User: The target is a chalcone isomerase domain-containing protein from Devosia, and the binder is a 63-residue minibinder.

Target: MSMVRGLLALMVIVGAGYMPAWAQEDAVGVPGPVVYDGTSFELAWTTHPTETFYKQEYVPEGQTVERYDEMFMVDVLTEGPTPDAAAQSIVESLGERKGTDPVVNFQVMKNEATGEVLLDFLLSSDEGGTLIVEWNAYRYVPVGDGVAMFGISRRGYDDGAADLLMALKDWRMGAIEELAGMELPEIVVE

Starting binder: MFDKEKKVVSEKSGLSEEEKDALVNDGGHSLQLQSLEINSSMPSELKKIALKVKEEAKELDFN

Co-folded model of the target and the binder:
């Protein structure tokens, strides 16, 4: 009798009740990896806060959702709003944030032929004594009666936050163009 | 393809406050960041970095 029996028993125990089915599983047809701008992003976290709302977060190997240099996101809202309304809601929130957050900047672009909206923006935070600056770009796509958002976030921490801002003019437009021209995965929701 | 939208600031989403809140407070790790606020209660080392970030941000204009 070989050691294979012991190995099989361990695998069965780990698989039999280790994790909830939905906690780290794809629910929107995008199991990953997602490749954006030459970086591969692995599915790292999911949530399903309402019957009509799915969120999935992807990070490069060696990063986490709690601390990442970049993150890719896929959100699905099965009953709306439109791309325009979703993007404008974020813009309204950013307008309110400008009262305190010194880095808030944003730009909205529209593709009239497809009904897509692309929003890019900056925000900053004092996350428990760590200063963060984050650049985000969200591409909103009509999907059935709803909307999907494909997003990229890039962060700098402490001194790295200032470095991100200084470098931003060198890469921002290329990063936007990469998202705008990206061939998007098909959304499949049960 | 994508063209800059010049009227964004004057437009409204048409969503209720509850609907807008749901889009921002989705439980995710990106948009849940507490806004940086530079004030007298901020620890001095953090404030030094925050002021550098604020100064760098003055040169930015996404429009």

What is the site like?

Expert: It spans strands, helices and loops, mixing hydrophobic and charged patches. All structures and binding outcomes here are computed, not measured.

User: Does His29Arg + Lys52Glu favour binding or disfavour it?

Expert: It strongly disfavours predicted binding. His29 hydrogen-bonds to target Glu57, and Lys52 touches target Ala162. Neither replacement can be placed reliably, so the cause is unclear. The starting binder remains the template.

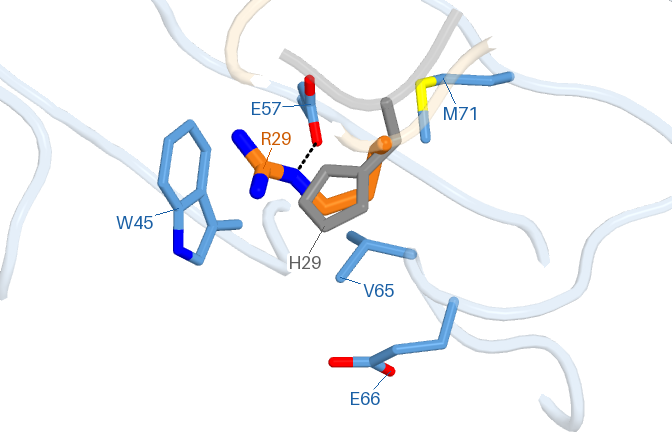
His29Arg near target Trp45 and Glu57, with the old side chain gray, the new orange and target residues blue. Only one of the repeated predictions is pictured each time, with dashes for its possible hydrogen bonds; the text goes by what most predictions agree on, which may be fewer bonds.

User: Does Glu5Ile + Gln32Leu strengthen binding?

Expert: No, predicted binding gets much weaker. Ile5 keeps the backbone hydrogen bond to target Val108 but cannot form glutamate's salt bridge with Lys110. Leu32 gains hydrophobic contact with target Ile90, Phe121 and Tyr138, yet the binder repositions.

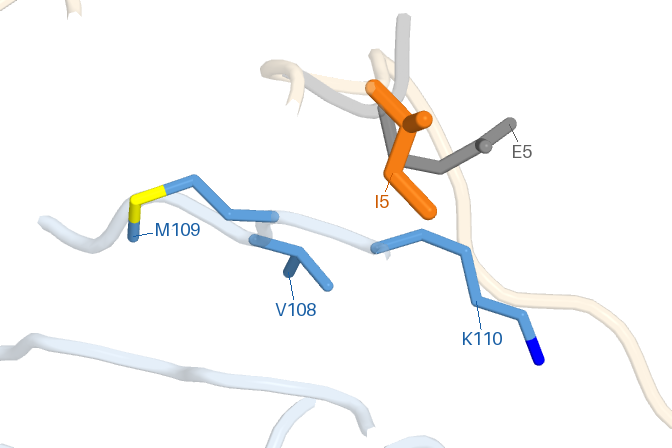
Glu5Ile beside target Val108, Met109 and Lys110.

User: Tell me whether Ile49Phe + Ala50Trp binds better or worse than the template.

Expert: Far worse, as modelled. Phe49 retains target Leu131 and Asp158, while Trp50 reaches target Pro102. Binder Val8 and Val9 lose distant contacts, so the added bulk may disturb the overall fit.

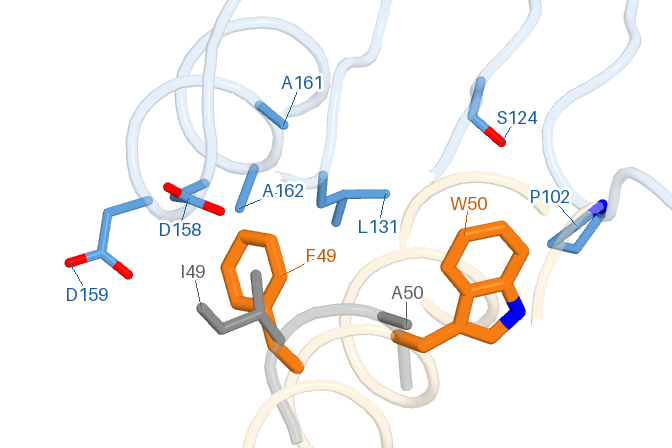
Ile49Phe + Ala50Trp near target Pro102, Leu131 and Asp158.

User: Does Glu37Asp + Leu60Trp help or hurt?

Expert: It is predicted to hurt. Position 37 leaves target Thr100 and approaches Glu127, a like charge. Position 60 trades target Leu168 for Lys169 as the binder shifts. Either could be costly.

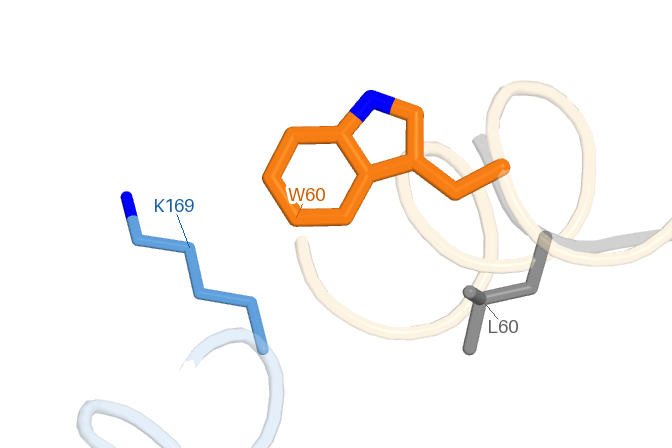
Leu60Trp near target Lys169, with the old binder overlaid on the new pose.

User: Does Asp26Gly + Ile49Lys tighten binding?

Expert: No, predicted binding stays about the same, and the template stands. Gly26 gives up a salt bridge with target Lys55 but removes a negative charge near Asp75. Lys49 exchanges contact with target Leu131 for a salt bridge with Asp159. These effects may cancel.

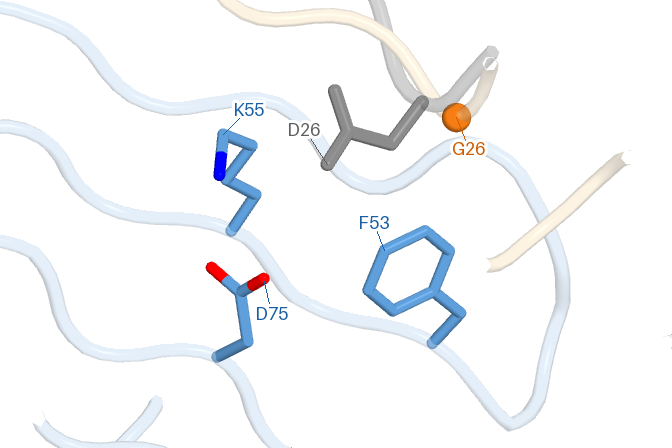
Asp26Gly near target Phe53, Lys55 and Asp75.

User: Is Phe2Gln + Glu37Asp better or worse than the template?

Expert: Much worse in the prediction. Phe2 nestles against target Met109, Leu118 and Ala180, whereas polar Gln2 finds no lasting partner, and nearby backbone hydrogen bonds disappear. Asp37 also loses target Thr100, so both may contribute.

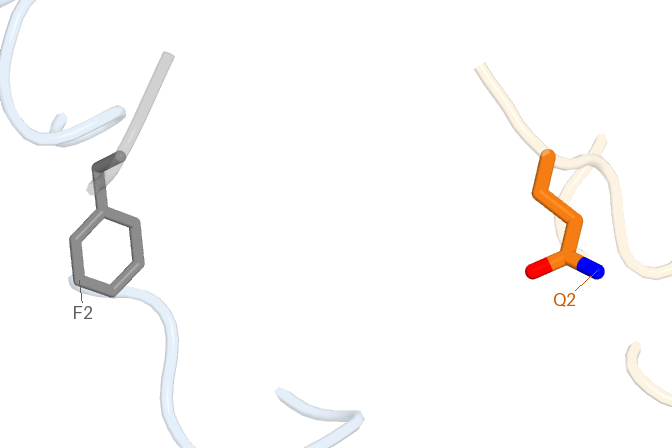
Phe2Gln, with the old binder overlaid on the new pose and no target residue close enough to draw.

User: Does Leu36Ala + Phe62Leu favour binding?

Expert: It heavily disfavours modelled binding. Leu36 lies against target Pro102 and Leu131, with a backbone hydrogen bond to Ser124; Ala36 loses all this. Phe62 fills a pocket lined by target Phe106, Leu122, Trp135 and Leu168, while Leu62 reaches only Gln107. Both smaller side chains probably anchor poorly.

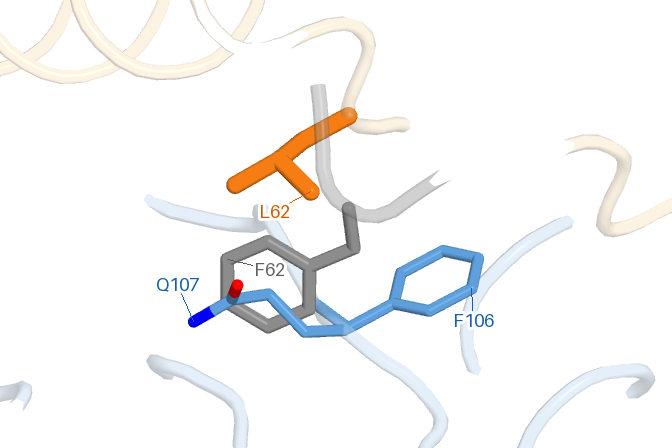
Phe62Leu near target Phe106 and Gln107, with the old binder overlaid on the new pose.

User: Does Asp26Met + Ala57Ser strengthen binding?

Expert: No, it is expected to be far weaker. Met26 exchanges the salt bridge to target Lys55 for contacts with Leu77, Tyr140 and Met149. Polar Ser57 loses alanine's hydrophobic contact with target Val103, and the binder moves. Their effects cannot be separated.

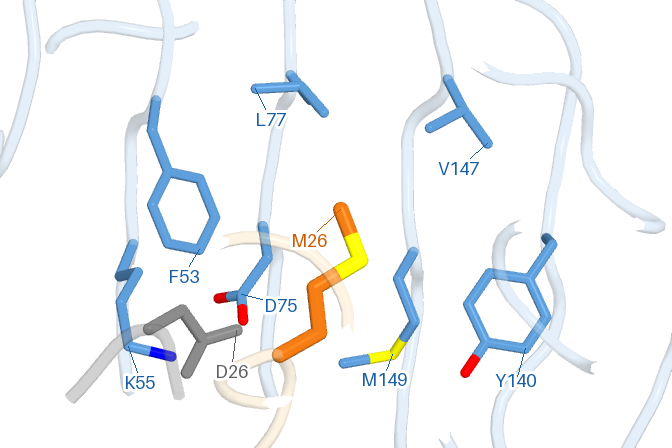
Asp26Met near target Phe53, Leu77 and Met149, with the old binder overlaid on the new pose.

User: Tell me whether Gly27Ser + Phe62Glu leaves binding better or worse.

Expert: Far worse, by prediction. Position 27 only grazes target Trp45 either way. Glu62 abandons phenylalanine's pocket, the likelier cause, since burying a charge among hydrophobic residues is expensive.

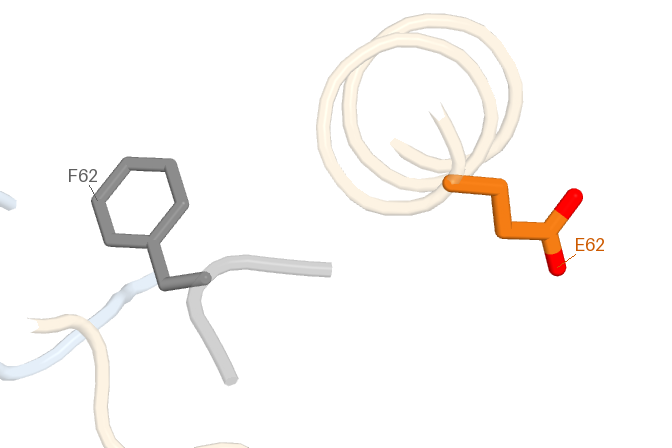
Phe62Glu, with the old binder overlaid on the new pose and no target residue close enough to draw.

User: Does Glu5Tyr + Asp26Lys favour binding or disfavour it?

Expert: It favours predicted binding and becomes the template. Tyr5 loses the salt bridge to target Lys110 but lies against Met109 and Leu118 and hydrogen-bonds to Glu116. Binder Phe2 moves toward target Met173, Ile176 and Glu177. Lys26 touches target Pro49, giving up the Lys55 bridge and the repulsion from Asp75. Tyrosine's ring and hydroxyl plausibly suit this mixed surface, though either mutation could be responsible.

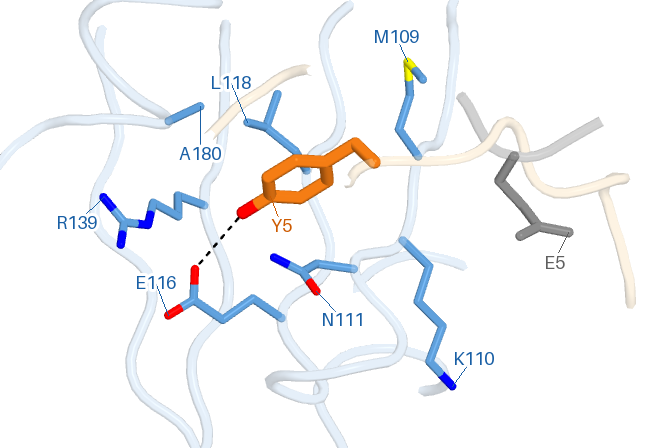
Glu5Tyr near target Met109, Glu116 and Leu118, with the old binder overlaid on the new pose.

User: Does Val8Tyr + His29Leu strengthen binding?

Expert: No, computed binding falls sharply. Tyr8 keeps valine's backbone pairing with target Val108 and adds hydrogen bonds to Asp84 and Gln88. In this template His29 hydrogen-bonds to target Tyr138; Leu29 touches Met71 instead. Losing that polar link may outweigh the gains.

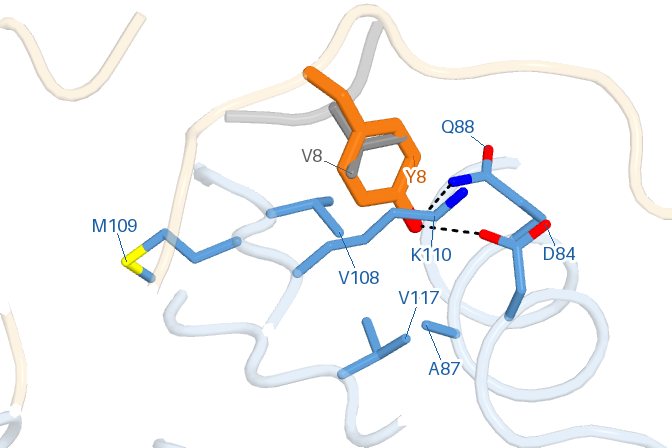
Val8Tyr near target Asp84, Gln88 and Val108.

User: Does Leu23Lys + Leu31Phe bind better or worse than the template?

Expert: Much worse, as modelled. Leu23 rests on target Leu77 and Ala86, which charged Lys23 largely leaves. Leu31 fits against target Ile90, Leu94 and Leu123, whereas Phe31 finds no stable seat. Both patches may prefer leucine's shape and hydrophobicity.

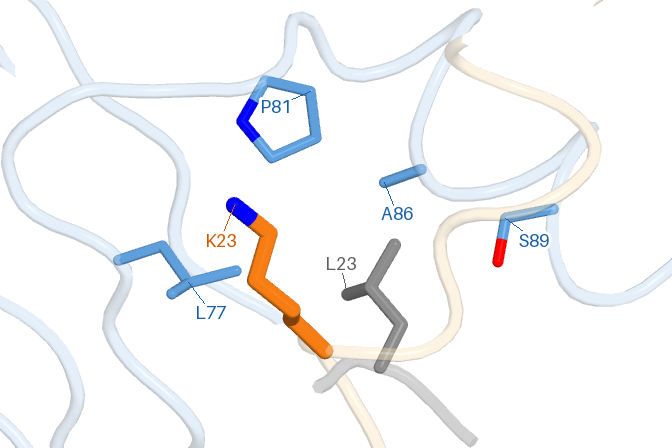
Leu23Lys near target Leu77 and Ala86.

User: Does Lys4Leu + Leu60Tyr help or hurt?

Expert: It hurts predicted binding greatly. Position 4 stays peripheral. Tyr60 leaves target Leu168 for Gln107, Arg172 and Met173, and the binder shifts. As with tryptophan, a large ring may fit poorly here.

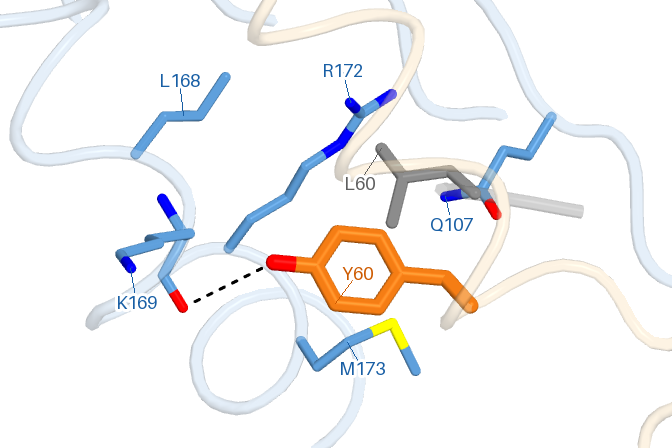
Leu60Tyr near target Leu168 and Arg172, with the old binder overlaid on the new pose.

User: Does Glu37Pro + Phe62Gln tighten binding?

Expert: No, predicted binding is far weaker. Pro37 keeps target Thr100 and adds Arg97 and Asp101, but Gln62 vacates the pocket around target Trp135. Even uncharged, a polar side chain seems a poor substitute for phenylalanine.

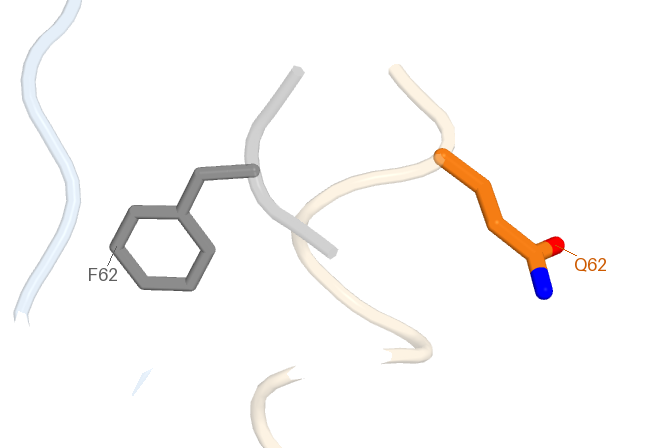
Phe62Gln, with the old binder overlaid on the new pose and no target residue close enough to draw.

User: Tell me whether Phe2Leu + Gly28Asp leaves binding better or worse than the template.

Expert: Better in the prediction, so both mutations carry forward. Leu2 touches less than phenylalanine but keeps target Ile176, and its backbone hydrogen-bonds to Glu177. Where Gly28 only brushes target Glu57, Asp28 contacts Ile90 and hydrogen-bonds to Tyr138. Binder His29 gains a hydrogen bond to target Ser153. This polar network may help, though neither mutation is tested alone.

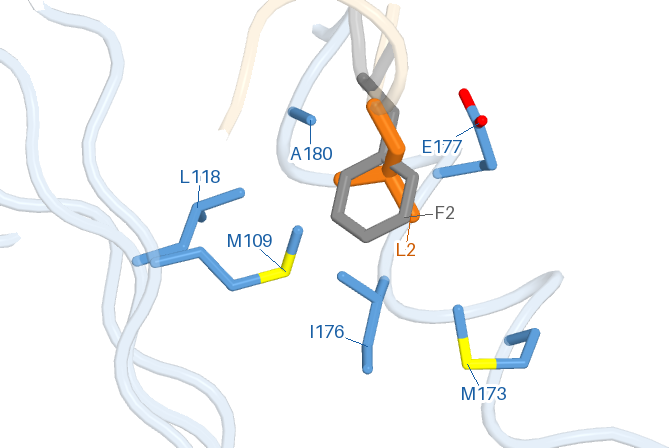
Phe2Leu near target Ile176 and Glu177.

User: Which design is best overall?

Expert: The one carrying Phe2Leu + Glu5Tyr + Asp26Lys + Gly28Asp, predicted to bind far better than the start, with a confidently modelled interface.

Final binder: MLDKYKKVVSEKSGLSEEEKDALVNKGDHSLQLQSLEINSSMPSELKKIALKVKEEAKELDFN

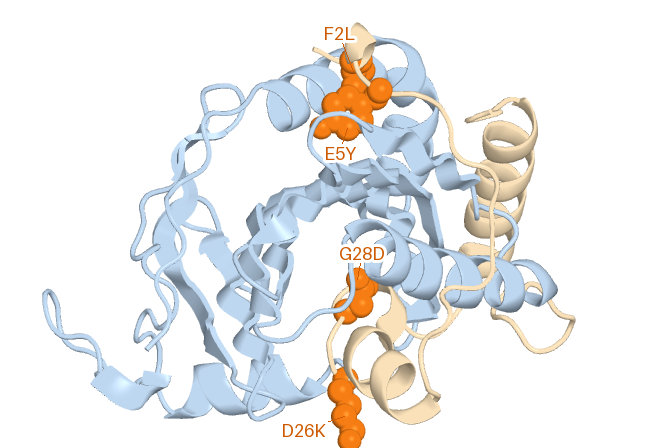
The final complex, with the target pale blue, the binder pale orange and the changed side chains as orange spheres.

User: What does this target want from a binder?

Expert: With every step pairing mutations, single-position preferences are inferences. The predictions favour hydrophobic anchors: Phe62 in the target's Trp135 pocket, and leucines at binder positions 23, 31, 36 and 60, against target Leu77, Ile90, Leu131 and Leu168 respectively.

They also favour a hydrophobic residue at binder position 2, Tyr5 reaching target Glu116, and backbone pairing with target Val108, Lys110 and Ser124. Binder Asp28, His29 and Ser30 supply hydrogen bonds to target Tyr138, Ser153 and Glu134.

They argue against shrinking the anchors at binder positions 36 and 62, putting polar residues at 2, 23 or 62, replacing His29, and adding large rings at 31, 49, 50 or 60.